# Designing a minibinder for PAI 2, swap by swap

The target is protease synthase and sporulation protein PAI 2, from Pseudomonadota. The site of interest is a stretch of beta strands bordered by helices and loops.

Target sequence: MLQAHVARNNPLWHEVAQGSEVLVIFRAQDAYISPQWYPSKQDFHQQVPTWNYRVVHAFGRVTFHDDAQYVRRVVAKLTKSHEATQPTPWKMTDSPKEYIDAMLKKIVGVEIEITRLVGKFKLGQDEEARDIRGAGDALVSRNERGIGLAMLECADNKDI

The starting minibinder, 94 residues long: VFMSSAEAVVVREDEEDTDDTPAARTRRTVRRFVRARRSDSEGALSSGAALRAAAREVMAEDSGNGDPNVGQAIIVPETEAPGEYRAVAREVLL

Predicted complex (target, then binder):
Amino acid sequence: MLQAHVARNNPLWHEVAQGSEVLVIFRAQDAYISPQWYPSKQDFHQQVPTWNYRVVHAFGRVTFHDDAQYVRRVVAKLTKSHEATQPTPWKMTDSPKEYIDAMLKKIVGVEIEITRLVGKFKLGQDEEARDIRGAGDALVSRNERGIGLAMLECADNKDI
Amino acid sequence: VFMSSAEAVVVREDEEDTDDTPAARTRRTVRRFVRARRSDSEGALSSGAALRAAAREVMAEDSGNGDPNVGQAIIVPETEAPGEYRAVAREVLL
């Protein structure tokens, strides 16, 4: 089950019937991988450019909720999650109820009954650990930390 | 239960998306990740537990490098439109 919200002015909830099938895409950071980042390039190992990525597809049926209670619950959970790292987390009760209610009227709740998940992490896992690590280190140094750290974890798991 | 803010777009195969608007960037992202990628089955996740863990990991990632679609659910409705959009939306193996 996916619980979400969209802007009220997004045409989705007007153009798509209740219970319609949808594809939901979740992706993390992706990156181009230069062969120059592979230590093994000097050792007769031929390397070519590629893209590494982490992506999940969820297939399911959509239900729209133009329901203040549903929308409030979804936003409260998302806000709590995003605010968890703040020294003083903001919460919806920090503002007047009437103001919050007006803001929530600008969004529509979305619920997706997930029927199928398909996922692929392309992290160079078929390469030698030193090459995965070399490229992962290069990405971290270039501030591509999402994909770079994922590749470093992949390399560490290969050494086990 | 997965929780996300979401964005939704309609994607047309015959439309060129050269604009630098948030919606245009989202449509380009959809085309990149929905189009069939040729023949590489490596890195496919095969267990229900691994798939759910991957979904949580991907959804938790911060968009700190300015890509607004990272960690955001992108909802792509199936359309009655003929041709390649519907086939592409259904043929993505990741």
């Amino acid at each position: 089950m996916l619980q979400a919200h969209v802007a009220r002015n997004n045409p989705l909830w007007h153009e798509v019937a209740q219970g319609s099938e949808v594809l939901v895409i979740f992706r993390a950071q992706d990156a181009y991988i230069s062969p120059q980042w592979y230590p093994s390039k000097q050792d007769f190992h031929q390397q070519v450019p590629t893209w590494n990525y982490r992506v999940v597809h969820a297939f399911g049926r959509v239900t729209f909720h133009d329901d203040a209670q549903y929308v409030r619950r979804v936003v409260a959970k998302l806000t709590k999650s995003h605010e968890a790292t703040q020294p003083t987390p903001w919460k919806m009760t920090d503002s007047p109820k009437e103001y919050i209610d007006a803001m929530l009227k600008k969004i529509v709740g979305v619920e997706i009954e997930i029927t199928r998940l398909v996922g692929k992490f392309k992290l160079g896992q078929d390469e030698e650990a030193r090459d995965i690590r070399g490229a992962g280190d290069a990405l971290v140094s270039r501030n591509e930390r999402g994909i770079g750290l994922a590749m470093l974890e992949c390399a560490d798991n290969k050494d086990i | 239960v997965f929780m996300s803010s979401a964005e939704a777009v309609v994607v047309r195969e015959d439309e060129e998306d050269t604009d630098d608007t948030p919606a245009a960037r989202t449509r380009r992202t959809v085309r990149r990740f929905v189009r069939a990628r040729r023949s590489d089955s490596e890195g496919a996740l095969s267990s229900g537990a691994a798939l759910r863990a991957a979904a949580r990991e991907v959804m938790a990632e911060d968009s700190g490098n300015g890509d607004p679609n990272v960690g955001q659910a992108i909802i792509v409705p199936e359309t009655e439109a003929p041709g390649e959009y519907r086939a592409v939306a259904r043929e993505v193996l990741l």

Each trial swaps binder residues in the baseline, the best design so far. All structures and outcomes here are computed, and none is confirmed by experiment.

## Trial 1: Asn69 to Asp, Ile74 to Arg

Problem: Asn69 sits in a loop and Ile74 in the binder's second strand. The start has no reliable docking, so their contacts are unknown. How does this pair rate as a modification?

Solution: Harmful, the prediction says. The variant also lacks a dependable pose, so contacts cannot explain the drop. The start remains the baseline.

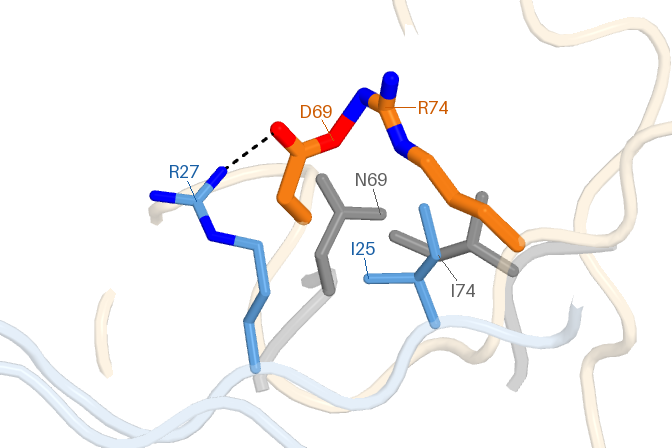
Asn69 to Asp and Ile74 to Arg, with old side chains gray, new ones orange, and target Ile25 and Arg27 blue. In every panel, a dashed line is a polar contact in that particular model; the text counts only contacts that most of the models share.

## Trial 2: Val70 to Thr, Val76 to Ile

Problem: Both valines lie in the second strand, with no established partners. Pick the word for this variant's predicted binding: stronger or weaker?

Solution: Weaker. Placement stays uncertain, leaving the cause open, and neither swap is kept.

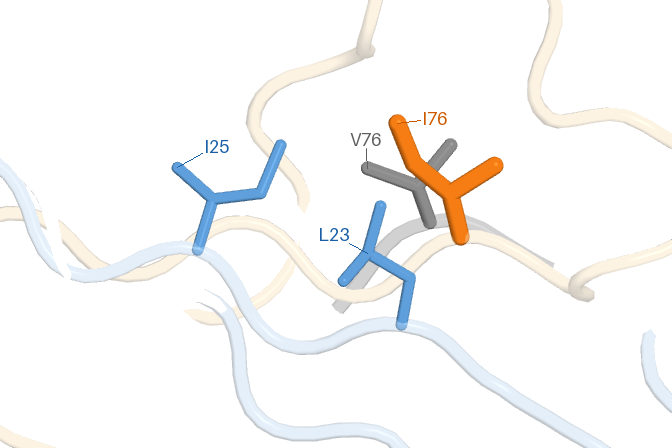
Val76 to Ile, near target Leu23 and Ile25.

## Trial 3: Phe33 to Ser, Arg37 to Met, Glu61 to Leu

Problem: Phe33 and Arg37 belong to the first helix and Glu61 to the second, all without reliable contacts. How would you describe the impact on binding?

Solution: Positive, by a large predicted margin, and all three enter the baseline. Ser33 rests against target Ile25 and hydrogen-bonds to target His57. Met37 nestles among target Val55, His57, Val118, Gly119 and Lys120, while Leu61 grazes target Ala28 and Arg54.

Flexible, uncharged methionine plausibly suits this partly greasy patch better than arginine, which would bring positive charge near a lysine. This trial alone cannot divide the credit.

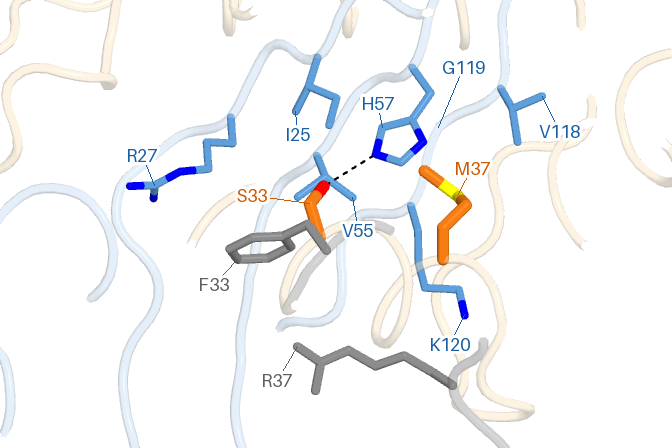
Phe33 to Ser and Arg37 to Met, with target Ile25, Val55, His57, Val118 and Lys120.

## Trial 4: Gly43 to Ala, Glu91 to Asp

Problem: Loop residue Gly43 shares a backbone hydrogen bond with target Phe121. Glu91, in the third strand, has no consistent partner. How do these swaps rate?

Solution: Harmful, as modelled, so both are dropped. Ala43 loses the bond and only brushes target Gly119 through Phe121 and Gln125. Binder Glu42 leaves target Asp126, and Asp91 gains no partner. The loop may need glycine's backbone freedom, though that swap is not isolated.

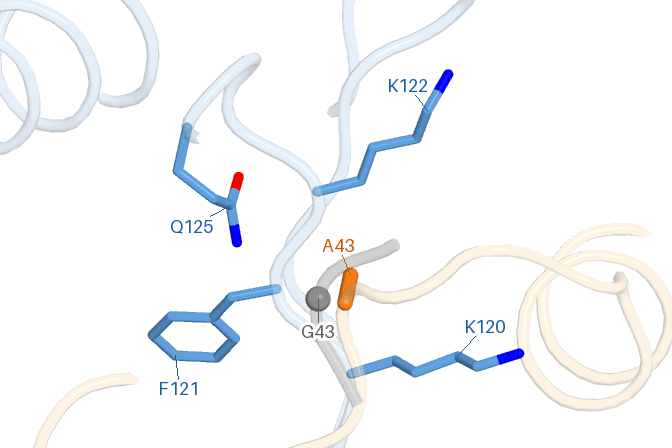
Gly43 to Ala, beside target Lys120, Phe121, Lys122 and Gln125.

## Trial 5: Val92 to Gly

Problem: Val92, in the third strand, makes no lasting contact with the target. Is predicted binding stronger or weaker with glycine?

Solution: Stronger, and Gly92 joins the baseline. It has no regular partner either, so the effect looks indirect. Elsewhere, binder Val10 meets target Leu12, binder Tyr85 hydrogen-bonds to target His57, and binder Met37's backbone bonds to target Lys120.

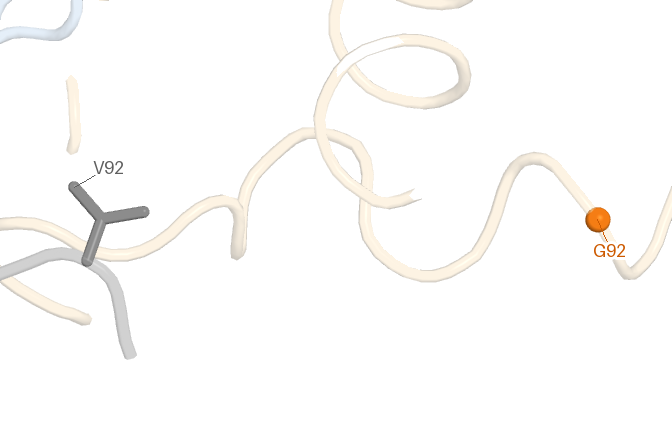
Val92 to Gly, with the old binder laid onto the new pose and no target residue close enough to draw.

## Trial 6: Ser39 to Lys, Arg52 to Leu

Problem: Loop residue Ser39 hydrogen-bonds to target Lys120 through both backbone and side chain. Arg52, in the second helix, skims target Leu117. What is the impact on binding?

Solution: Strongly negative in the prediction, and the baseline stands. Leu52 settles against target Leu117, but Lys39 loses serine's bonds, and binder Met37 loses its own to target Lys120. Replacing a small hydrogen-bond acceptor with a positive charge beside that lysine is a likely cost.

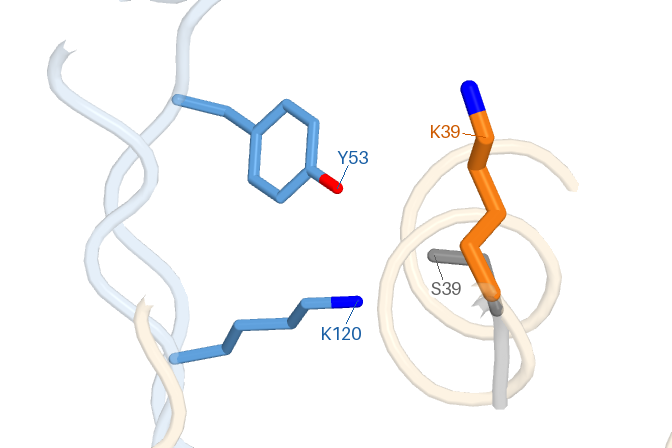
Ser39 to Lys, with target Tyr53 and Lys120.

## Trial 7: Ala8 to Gly, Arg32 to Met, Ala44 to Ser

Problem: Loop residue Ala8 touches target Leu12 and bonds through its backbone to target Asn10. First-helix Arg32 forms a salt bridge with target Asp30, near the like-charged target Arg27. Loop residue Ala44 grazes target Gly119 and Lys120. How does the trio rate?

Solution: Very harmful, as computed, and none is kept. Gly8 retains its bond but loses the packing, Met32 has no stable partner, and Ser44 changes little. Losing the salt bridge and a nonpolar contact may outweigh any relief from repulsion.

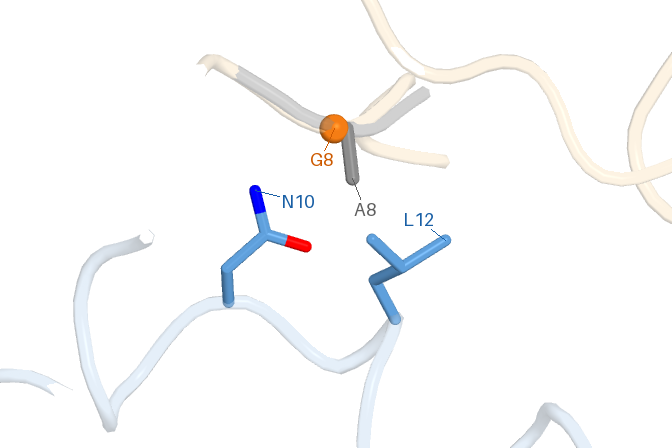
Ala8 to Gly, near target Asn10 and Leu12.

## Trial 8: Met37 to Asn, Gly43 to Asn

Problem: Met37 covers target Val55 through His57 and Val118 through Lys120, while Gly43 pairs with target Phe121's backbone. Which word fits the variant's predicted binding, stronger or weaker?

Solution: Much weaker, with no trustworthy docking, so the baseline holds. Short, polar asparagine probably cannot replace methionine's broad packing, and it may also strain the glycine loop. Either could be responsible.

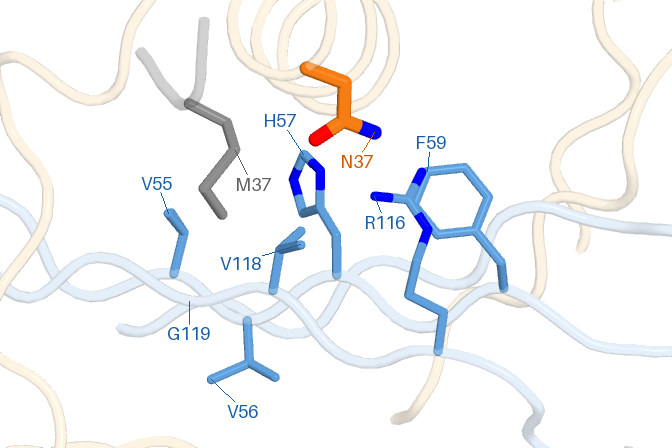
Met37 to Asn, laid onto the earlier pose, with target Val55, Val56, His57, Val118 and Gly119.

## Trial 9: Leu61 to Glu

Problem: Leu61 leans on target Ala28 from the second helix. How would you describe the impact of restoring glutamate?

Solution: Negligible, by prediction, so Leu61 stays. Glu61 touches target Ala28 and Gln29, hydrogen-bonds to the latter's backbone and forms a salt bridge with target Arg54. The cost of stripping water from a charge may offset these additions. The tie suggests that trial 3's gain comes from Ser33, Met37 or both.

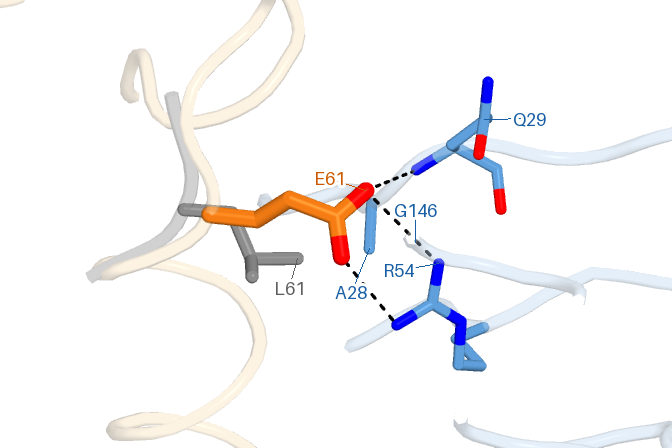
Leu61 to Glu, with target Ala28, Gln29 and Arg54.

## Trial 10: Val34 to Leu

Problem: Val34, in the first helix, lightly touches target Leu23 and His57. How does leucine rate here?

Solution: Severely harmful, as modelled, and valine stays. The binder no longer docks reliably. Leucine is only one carbon larger but branches differently, so it may crowd the interface or the binder's own core.

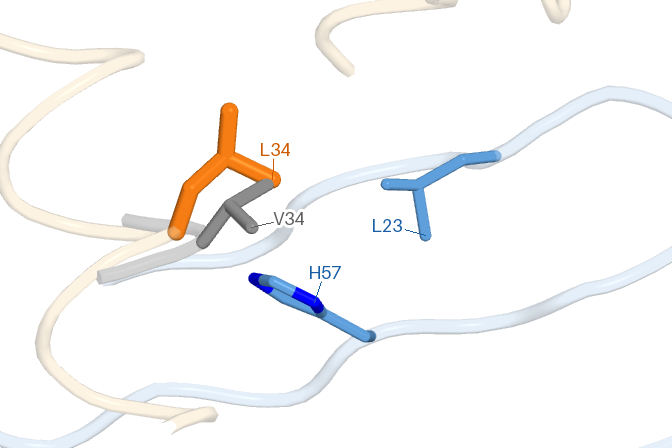
Val34 to Leu, beside target Leu23 and His57.

## Trial 11: Phe2 to His, Gly43 to Leu

Problem: Loop residue Phe2 pairs with the backbone of target Met1 and Gln3 and contacts target Leu2 and Ile114. Gly43 bonds to target Phe121. Is predicted binding stronger or weaker?

Solution: Far weaker, without a credible pose, and both swaps are discarded. Histidine's polarity may suit those greasy neighbors poorly. Alanine, asparagine and leucine at binder position 43 all appear in losing variants, which suggests a need for glycine, although each comes with another swap.

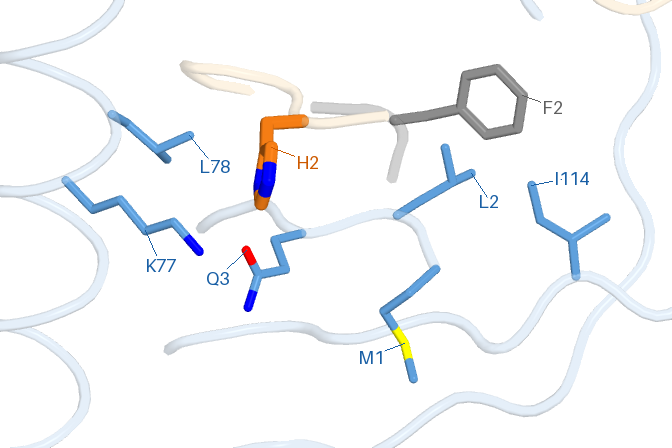
Phe2 to His, among target Met1, Leu2, Gln3 and Ile114.

## Trial 12: Met3 to Asp, Val76 to Leu

Problem: Loop residue Met3 lies against target Lys77 and Leu78. Second-strand Val76 pairs with target Leu23's backbone. What impact do these swaps have?

Solution: A large negative one is predicted, and the baseline is unchanged. With the docking now uncertain, reasons are tentative: aspartate puts charge where methionine packs, and leucine favors strands less than beta-branched valine does.

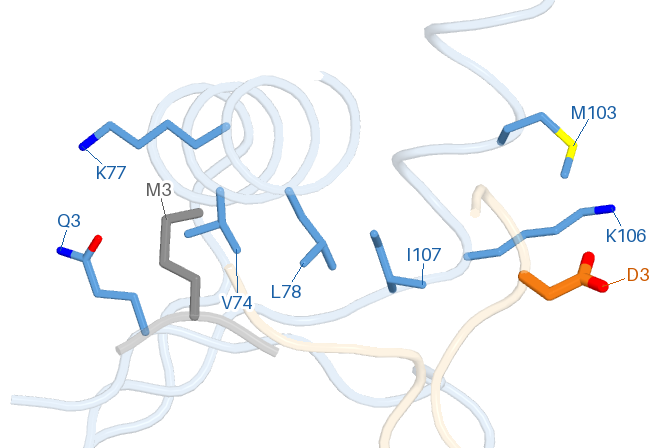
Met3 to Asp, laid onto the earlier pose, with target Val74, Lys77 and Leu78.

## Trial 13: Ser5 to Tyr, Leu45 to Phe, Gln72 to Arg

Problem: In the loops, Ser5 brushes target His5 and Leu78, while Leu45 contacts target Gly119 and Phe121, sharing a backbone bond with the former. Second-strand Gln72 skims target Ile25. How does this set rate?

Solution: Harmful in the prediction, so none carries forward. Tyr5 rests on target His5 and Arg72 stays peripheral. Phe45 spreads over target Gly119 through Phe121 but loses the backbone bond, perhaps because its ring pushes the chains apart. The other swaps may contribute too.

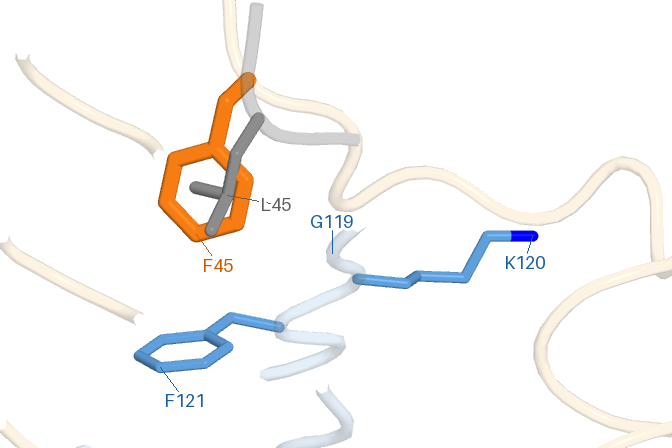
Leu45 to Phe, against target Gly119, Lys120 and Phe121.

## Trial 14: Ala55 to Leu, Leu61 to Glu

Problem: On the second helix, Ala55 just reaches target Val56, and Leu61 contacts target Ala28. Pick the word for predicted binding: stronger or weaker?

Solution: Stronger, and both join the baseline. Leu55 presses against target Phe26 and Val56, Glu61 again bonds to target Gln29 and Arg54, and binder Gly71 gains a backbone bond with target Arg27. Since Glu61 alone is about neutral, Leu55 probably drives the gain by filling hydrophobic space that alanine leaves empty.

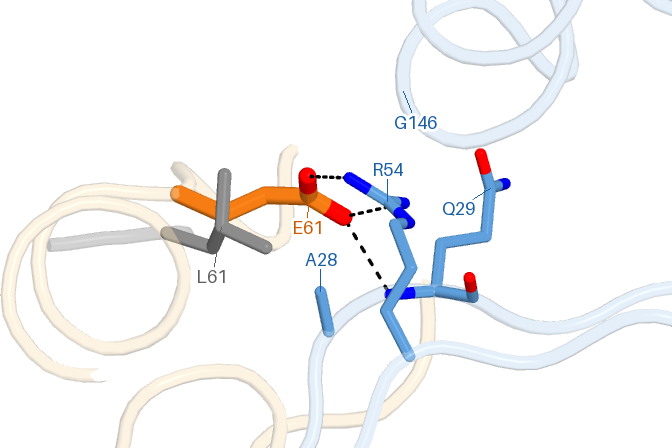
Leu61 to Glu, facing target Ala28, Gln29 and Arg54.

## Trial 15: Ala73 to Gly, Pro77 to Val

Problem: In the second strand, Ala73 sits against target Phe26, and Pro77 against target Leu12 and Val16. How would you describe the impact?

Solution: Negative, as computed, and neither is kept. Gly73 only grazes target Val24 through Phe26, while Val77 keeps target Val16 but trades Leu12 for Val22. Both swaps free up the backbone, which may loosen the strand, and glycine also gives up a packing methyl group.

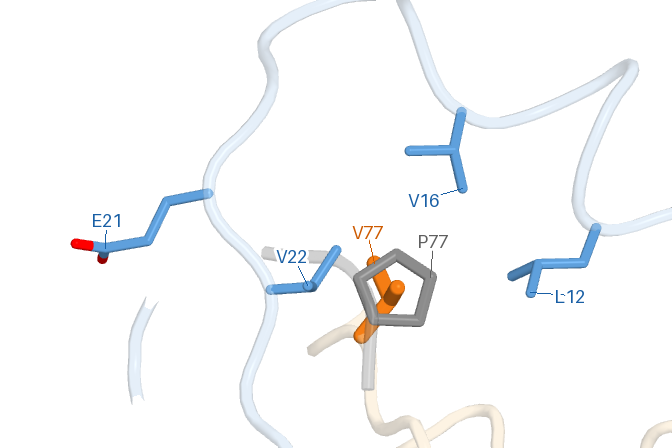
Pro77 to Val, with target Leu12, Val16 and Val22.

## Trial 16: Arg90 to Val, Gly92 to Val

Problem: Neither of these third-strand residues consistently reaches the target. How do two valines rate?

Solution: Beneficial, the prediction says, and both are kept. The pose shifts, placing Val90 on target Ala4 and Val92 on target Phe26. Binder Val1 moves to target His5, Val75 and Leu78, while binder Phe2 leaves target Met1 and Leu2.

Valine suits both strands and nonpolar surfaces. Yet removing Val92 helps in trial 5, so its value probably depends on binder position 90 and on the pose.

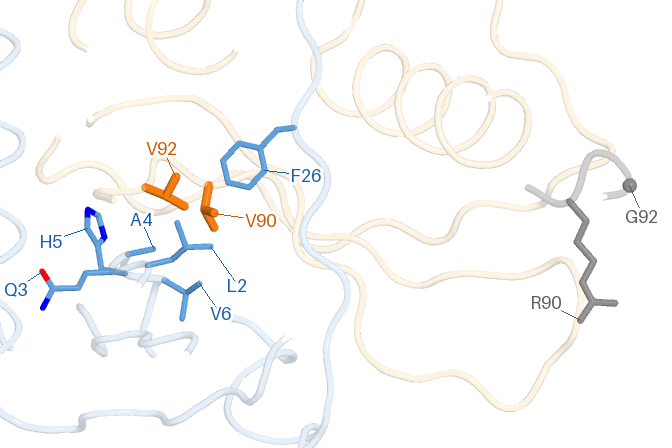
Arg90 to Val and Gly92 to Val, with the old binder laid onto the new pose, near target Ala4 and Phe26.

## The resulting design

The trial 16 variant is the overall best, ranking far above the start with a confidently predicted interface. Its net changes are Ser33, Met37, Leu55 and Val90.

Final sequence: VFMSSAEAVVVREDEEDTDDTPAARTRRTVRRSVRAMRSDSEGALSSGAALRAALREVMAEDSGNGDPNVGQAIIVPETEAPGEYRAVAVEVLL

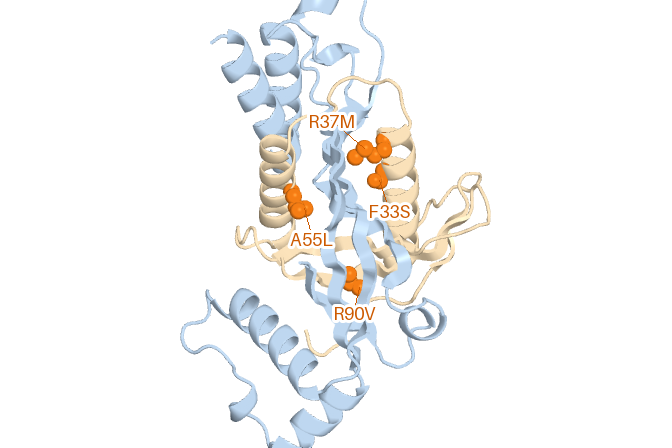
The whole final complex, with the target pale blue, the binder pale orange, and side chains that differ from the start as orange spheres.

## What this target wants from a binder

The predictions favor nonpolar side chains over the target's strands: binder Met37 on the target patch around Val55 and Val118, binder Leu55 on target Phe26 and Val56, and binder Val90 and Val92 together on target Ala4 and Phe26.

They also favor keeping backbone pairing intact. Binder Gly43 and Leu45 bond to target Phe121 and Gly119, while binder Ile74 and Val76 bond to target Ile25 and Leu23. Glycine appears to suit that loop, and beta-branched residues that strand.

At polar spots, the favored designs place binder Ser33 by target His57, binder Ser39 by target Lys120, and binder Arg32 by target Asp30. Binder position 61 accepts leucine or glutamate about equally.

The clearest swap to avoid is Val34 to Leu. With less certainty, because these swaps come in groups, the predictions also disfavor replacing binder Gly43, putting lysine at 39 or an aromatic ring at 45, making positions 2, 3 or 37 polar, and trimming the packing alanines at 8 and 73 to glycine.